# Minibinder mutations against an HNH nuclease domain-containing protein

The target was an HNH nuclease domain-containing protein from Gammaproteobacteria, possibly a single domain of it.

Target sequence: MVVSILRLNKTGLPLSWLSREEAATLYVKEQVVWSLGDEQFRLHGGINRCGERSYLDVAPIIACDGSVRSHPFAPTLSNRFLFRRDGHRCMYCGFQFSDSQLTRDHIIPKVQGGADCWNNVVAACQRCNHHKGGRTPEQASMELLAVPFEPNLFEFMYLANRQILGDQMEYLQSRFSGQRIWEAA

Starting binder sequence: GEEIVEVLGYAFSLRPNPKSKDSFILEPAKGNKKAELLKVLLEPEFKVKNEEDVDDFVAEISLRLTPEEQKEFKKELKKAFRKARRERRR

Structure prediction before any mutation:
Amino acid sequence: MVVSILRLNKTGLPLSWLSREEAATLYVKEQVVWSLGDEQFRLHGGINRCGERSYLDVAPIIACDGSVRSHPFAPTLSNRFLFRRDGHRCMYCGFQFSDSQLTRDHIIPKVQGGADCWNNVVAACQRCNHHKGGRTPEQASMELLAVPFEPNLFEFMYLANRQILGDQMEYLQSRFSGQRIWEAA
Amino acid sequence: GEEIVEVLGYAFSLRPNPKSKDSFILEPAKGNKKAELLKVLLEPEFKVKNEEDVDDFVAEISLRLTPEEQKEFKKELKKAFRKARRERRR
Repeated sequence: MVVSILRLNKTGLPLSWLSREEAATLYVKEQVVWSLGDEQFRLHGGINRCGERSYLDVAPIIACDGSVRSHPFAPTLSNRFLFRRDGHRCMYCGFQFSDSQLTRDHIIPKVQGGADCWNNVVAACQRCNHHKGGRTPEQASMELLAVPFEPNLFEFMYLANRQILGDQMEYLQSRFSGQRIWEAA
Repeated sequence: GEEIVEVLGYAFSLRPNPKSKDSFILEPAKGNKKAELLKVLLEPEFKVKNEEDVDDFVAEISLRLTPEEQKEFKKELKKAFRKARRERRR
């Protein structure tokens, strides 16, 4: 099981998910300025000449100095993230489906100039997407169950990791927009 | 069958899936630390079987890439899958 560490800048904004090795490097470089969470991991260092093994305890959430995002945050669209945003439900019929049974539906179809962006896409089952075709929901007499939205940074961190610890989820949820009820990790 | 795909210092092995005529296996190239790190982060495997999975794969690692780097990743991986598909059909 791979456990990721939530990396923040020193003011508490998420930057990335780190491997344990990456997080350990930041601790050794003394770049971790504060940390949160009780779900810590102990990493073992080398054995000294007295037979004693050094230890490094790594927090599930670490705030780091000297790191800045090189470009403004822009959440990358993917089907997995889209389907997770929409609770694995078709936004027209409301039933839940597997990722293989869902499609990316463009509310304003691409043939009508619709963009491939978070605010113009919803999860839809194959049947509803086919029925709608190259029409808007209004033109097809179909009703959306929820308004699409672009995830904020905290919501995107939730979407982008496959396994989120309880302490990490609690931290991220504090800054969710409230536009959707998100499933617990 | 194996082909090495290199982009932005990452190196991947791309080979035909022996159990599926129309799918491939993408793995970190041996010894490439950057690609091996992605495998650790994306347990179990990359789950990139064909060209249509490339956009989702790049999204999975997008926090590590600039928008321009994301475009380069997509371009190079899709090119590799197209080449591998042509060679498998020979």

Every structure and every verdict on binding here came from computation, not measurement.

## Binder helices 1 and 2 and the loop after helix 2

The first candidate changed Leu41 to Ile in binder helix 1. The starting design, which served as the template, had no reliable placement on the target, so Leu41 had no assignable contacts. Predicted affinity decreased. The branched isomer left the placement just as uncertain.

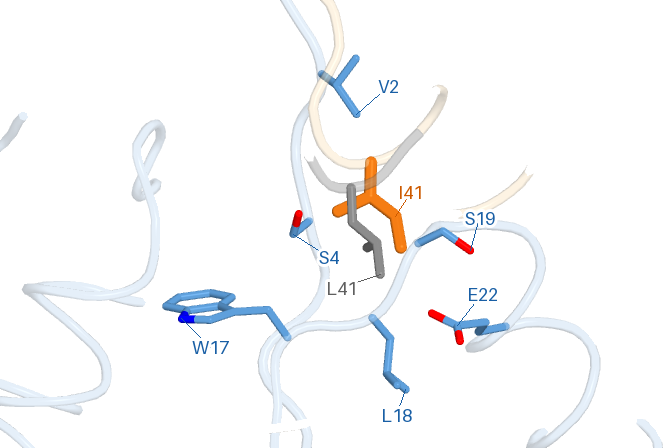
Leu41 to Ile near target Trp17, Leu18 and Ser19, with the old side chain in gray, the new one in orange and target residues in blue. Dashes in these pictures mark polar contacts in a single prediction; only those that persist from model to model count as bonds in the text.

Glu60 to Lys reversed a charge on binder helix 2, again at a residue without known partners. It was computed to be unfavorable, and no trustworthy complex emerged to show why.

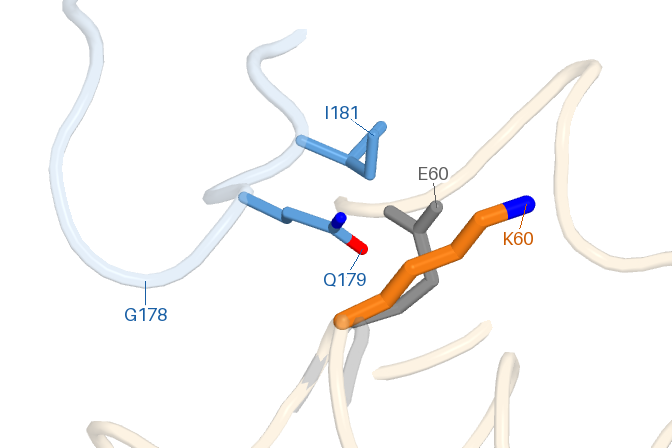
Glu60 to Lys, with the old binder laid onto the new pose beside target Gly178, Gln179 and Ile181.

In the loop after that helix, Ser62 to Asn exchanged a hydroxyl for a larger amide. The mutation was predicted to be damaging. Neither residue could be assigned contacts.

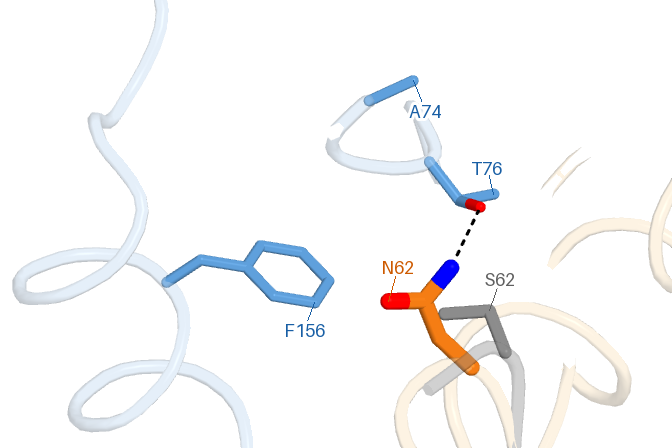
Ser62 to Asn, with target Ala74, Thr76 and Phe156.

Arg64 to Val replaced a long, positive side chain in the same loop with a short, nonpolar one. Predicted affinity fell, and the binder still lacked a definite site.

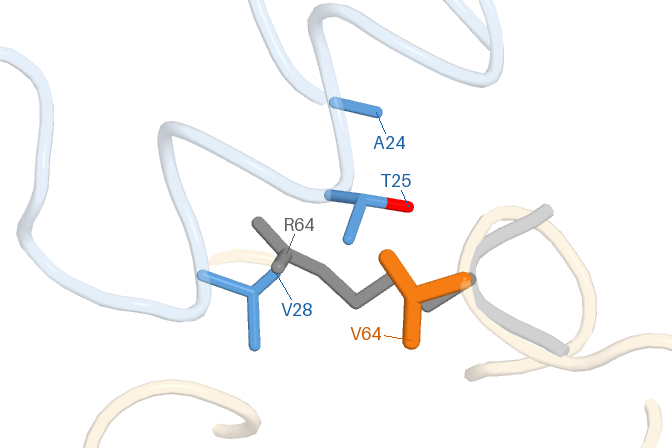
Arg64 to Val, with the old binder overlaid on the new pose near target Ala24, Thr25 and Val28.

Next door, Leu63 to Ile altered only the shape of a hydrophobic side chain. This was computed to be unfavorable, with no dependable structure to explain it. The starting design remained the template.

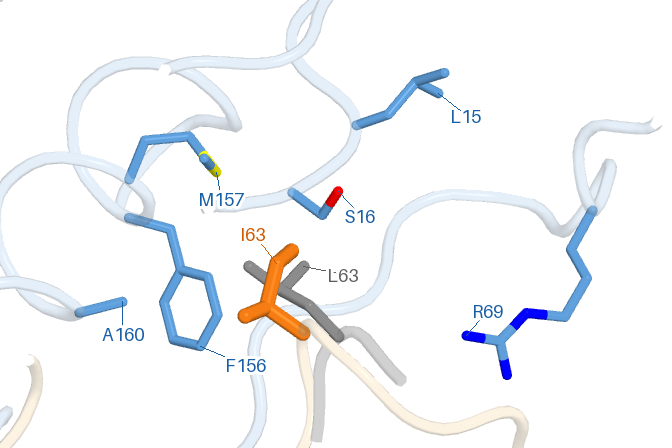
Leu63 to Ile, with target residues including Phe156, Met157 and Ala160.

Leu37 to Asp put an acid on binder helix 1, in place of a leucine with no established partners. Predicted affinity increased greatly, and this candidate became the template. The binder now took a well-defined position, with Asp37 hydrogen bonding to target Ser19 and resting against target Glu22. A short hydrogen-bond acceptor probably suited this polar patch better than leucine, despite the nearby negative charges of target Glu21 and Glu22.

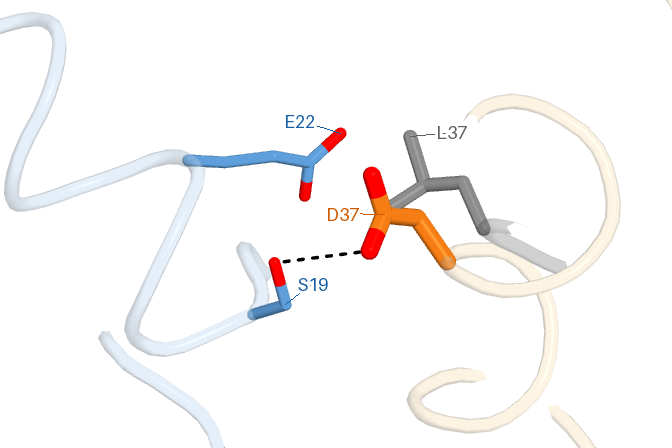
Leu37 to Asp, with target Ser19 and Glu22.

Ser62 to Ala removed the hydroxyl from a binder residue that, in the new template, touched target Thr76 and hydrogen bonded to it. The change was predicted to be severely damaging. The binder could no longer be placed reliably, suggesting that this small polar contact helped anchor the loop.

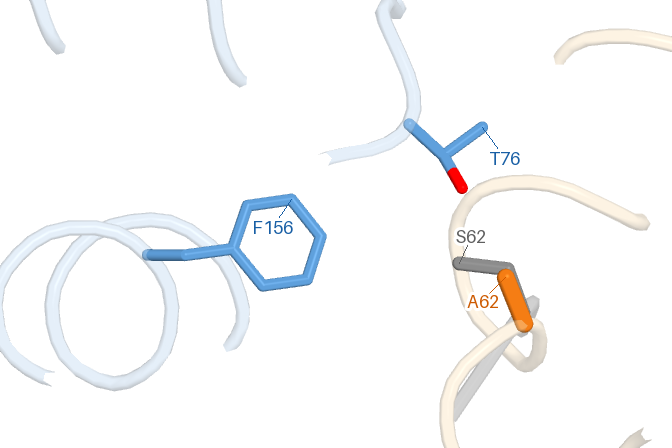
Ser62 to Ala, with target Thr76 and Phe156.

Arg64 to Lys kept the positive charge where the binder's arginine formed a salt bridge with target Glu22 and a hydrogen bond to the backbone of target Trp17. It was computed to be favorable and joined Asp37 in the template. Lysine made the same interactions, so the contacts did not explain the gain. Its compact amine may simply have fitted the site more easily.

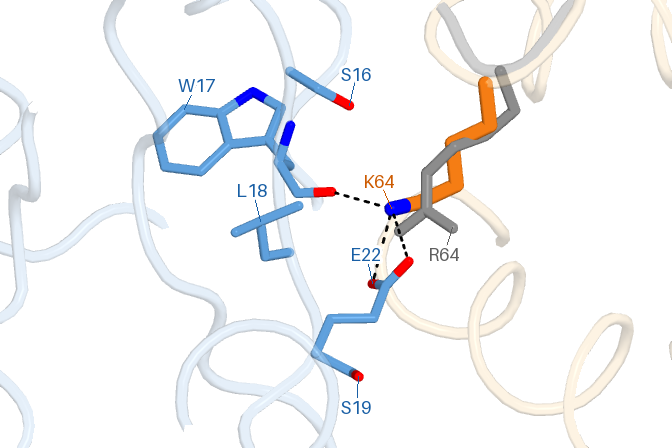
Arg64 to Lys, with target Ser16 through Ser19 and Glu22.

## Binder helix 2 at target Ser78, Arg80 and Phe81

Glu60 to Val replaced a binder residue that lay against all three of these target residues, with a hydrogen bond to Ser78 and a salt bridge to Arg80. Predicted affinity decreased sharply. Valine still touched Arg80 and Phe81 but made neither polar interaction, and the backbone of binder Ala59 lost its hydrogen bond to target Thr76. Binder Asp56, Ala59 and Leu63 gained packing against target Asn79, Ser78 and Ala160, respectively, which apparently could not make up for the polar losses.

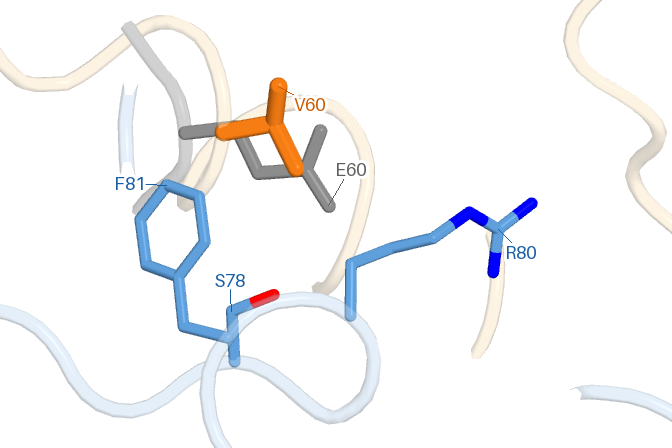
Glu60 to Val, with target Ser78, Arg80 and Phe81.

## Binder helix 1 and the loop that follows it

Glu36 to Phe introduced an aromatic ring at a binder position with no consistent target contact. The result was computed to be highly unfavorable, and the binder lost its defined placement. No direct contact accounted for this; the glutamate may have mattered to the binder's own helix or surface.

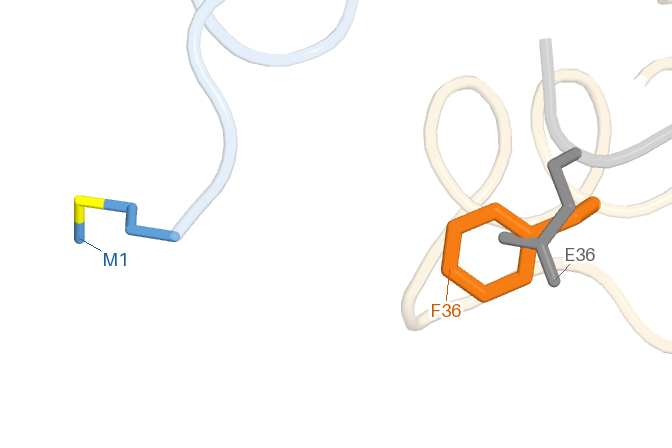
Glu36 to Phe, with target Met1.

Leu42 to Lys added a positive charge where the binder's backbone hydrogen bonded to target Arg162. Predicted affinity dropped steeply. That bond disappeared, the lysine only grazed target Asn161, and the binder shifted, breaking the hydrogen bond between its Asp37 and target Ser19. Repulsion from Arg162 or the loss of a hydrophobic support for the loop could have been responsible.

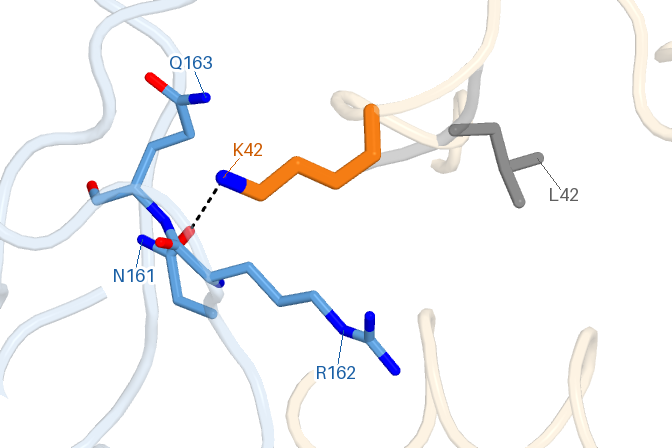
Leu42 to Lys, with the old binder superimposed on the new pose beside target Asn161, Arg162 and Gln163.

Asp37 to Ser neutralized the binder residue that hydrogen bonded to target Ser19 while sitting close to target Glu21 and Glu22. This was predicted to be damaging. Serine stayed in contact with Glu22 and removed the like-charge pairing, but it did not bond to Ser19. That hydrogen bond seemed to be worth more than relief from repulsion.

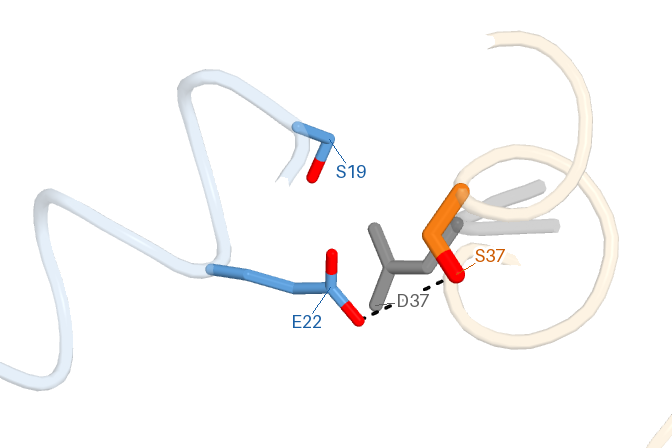
Asp37 to Ser, with target Ser19 and Glu22.

Glu43 to Asp shortened an acidic binder side chain that leaned on target Arg80. Predicted affinity was essentially unchanged, so the template kept Glu43. The aspartate instead met target Arg162 in a salt bridge, and the backbone of binder Leu63 gained a hydrogen bond to target Arg69. Trading one arginine partner for another appeared to be an even exchange, even with the added bonds.

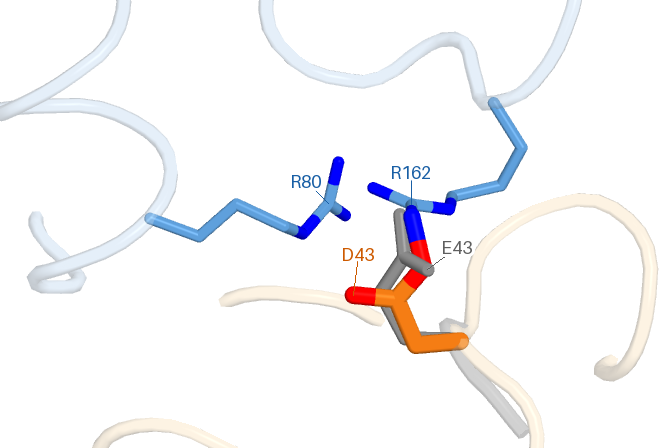
Glu43 to Asp, with target Arg80 and Arg162.

## Around target Thr76, Arg80 and Arg162

Ala59 to Met enlarged a residue of binder helix 2 whose backbone hydrogen bonded to target Thr76. It was computed to be strongly unfavorable. No reliable arrangement of the complex remained, perhaps because a backbone this close to the target left little room for a long side chain.

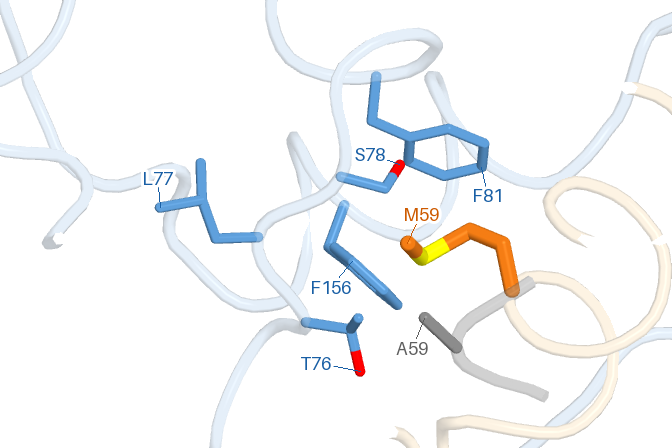
Ala59 to Met, with target Thr76, Leu77, Ser78, Phe81 and Phe156.

Glu60 to Asp shortened the binder acid that engaged target Ser78, Arg80 and Phe81. The mutation was predicted to be tolerated, with no real gain, and was not carried forward. Aspartate preserved the hydrogen bond to Ser78, the salt bridge to Arg80 and the contact with Phe81. Set beside the valine result, this suggested that the carboxylate mattered more than the length of the side chain.

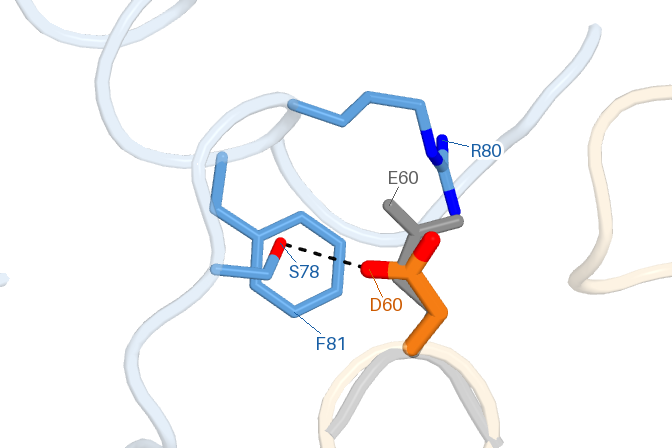
Glu60 to Asp, with target Ser78, Arg80 and Phe81.

Leu42 to Ile moved the branch point of the binder residue whose backbone bonded to target Arg162. Predicted affinity held about level, and the template stayed as it was. The backbone bond survived, although binder Glu43 no longer touched target Arg80. Unlike lysine, either hydrophobic residue seemed able to keep this loop in place.

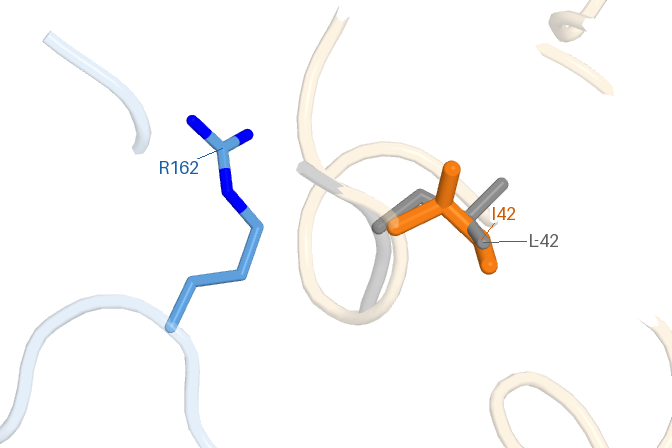
Leu42 to Ile, with target Arg162.

Ser62 to Val put a branched, nonpolar group where the binder's serine hydrogen bonded to target Thr76. A large decrease in predicted affinity followed. Valine settled against target Ala160 as the binder moved, and binder Asp37 lost its bond to target Ser19. Binder Glu52 picked up contacts with target Asn79 and Arg104, and binder Asp55 with target Ser78, evidently without compensating. As with alanine, the missing hydroxyl was a likely cause.

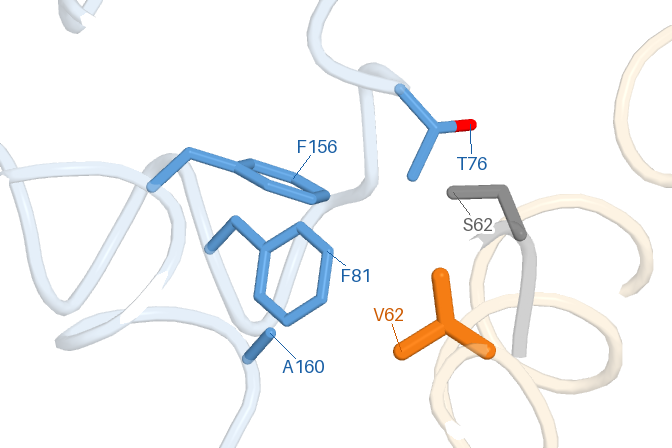
Ser62 to Val, with target Thr76, Phe81, Phe156 and Ala160.

## Target Trp17 and Glu22

Lys64 to Tyr substituted a neutral aromatic group for the binder amine that paired with target Glu22 and bonded to the backbone of target Trp17. It was predicted to be very damaging. The binder's placement became uncertain, plausibly because tyrosine could not form the salt bridge and its ring was harder to accommodate.

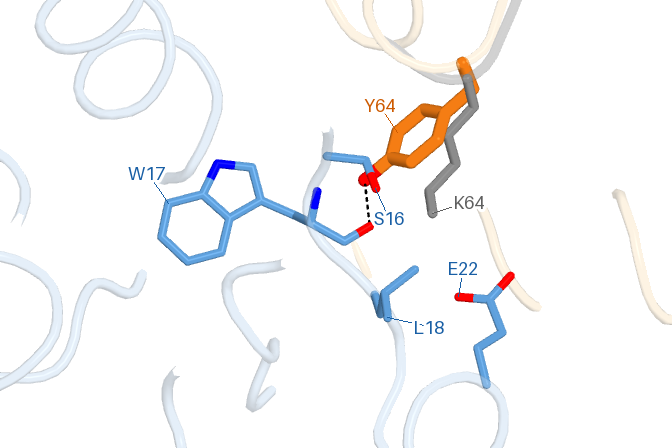
Lys64 to Tyr, with target Ser16, Trp17, Leu18 and Glu22.

## The whole interface

The best design overall carried Leu37 to Asp and Arg64 to Lys. Its predicted affinity was far higher than that of the starting design, and its interface was modelled with confidence.

Final binder sequence: GEEIVEVLGYAFSLRPNPKSKDSFILEPAKGNKKAEDLKVLLEPEFKVKNEEDVDDFVAEISLKLTPEEQKEFKKELKKAFRKARRERRR

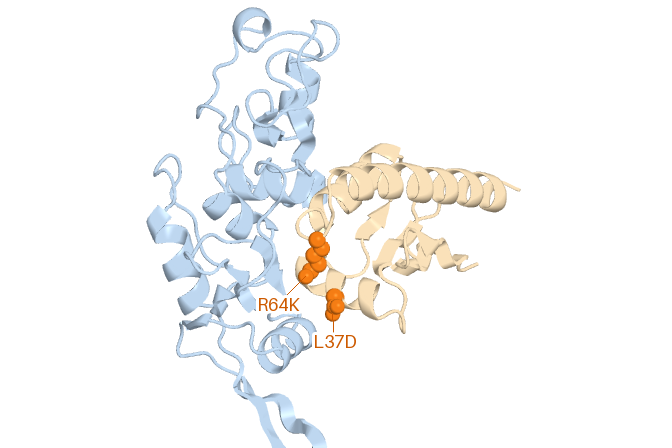
The final complex, with the target in pale blue, the binder in pale orange and the side chains of Asp37 and Lys64, which differ from the start, as orange spheres.

The predictions favored a binder with well-placed polar groups: aspartate at 37 for target Ser19, either acid at 60 for target Ser78 and Arg80, and serine at 62 for target Thr76. At 64 they favored a positive residue, lysine over arginine, for target Glu22 and the Trp17 backbone. Side chains also mattered where the binder bonded through its backbone, with small alanine preferred at 59 and leucine or isoleucine at 42. Either acid served at 43.

The modelled interface also rested on binder Val40 and Leu41 against target Trp17, binder Leu63 against target Phe156 and Met157, binder Pro67 against target His71, and a salt bridge from binder Asp56 to target Arg104. These contacts suggested nonpolar side chains at 40, 41, 63 and 67 and an acid at 56, although none was varied once the binder had a defined position.

The predictions argued against nonpolar replacements at binder positions 60 and 62, leucine or serine at 37, lysine at 42, methionine at 59, tyrosine at 64 and phenylalanine at 36. In general, they favored keeping the polar anchors over trading them for new packing.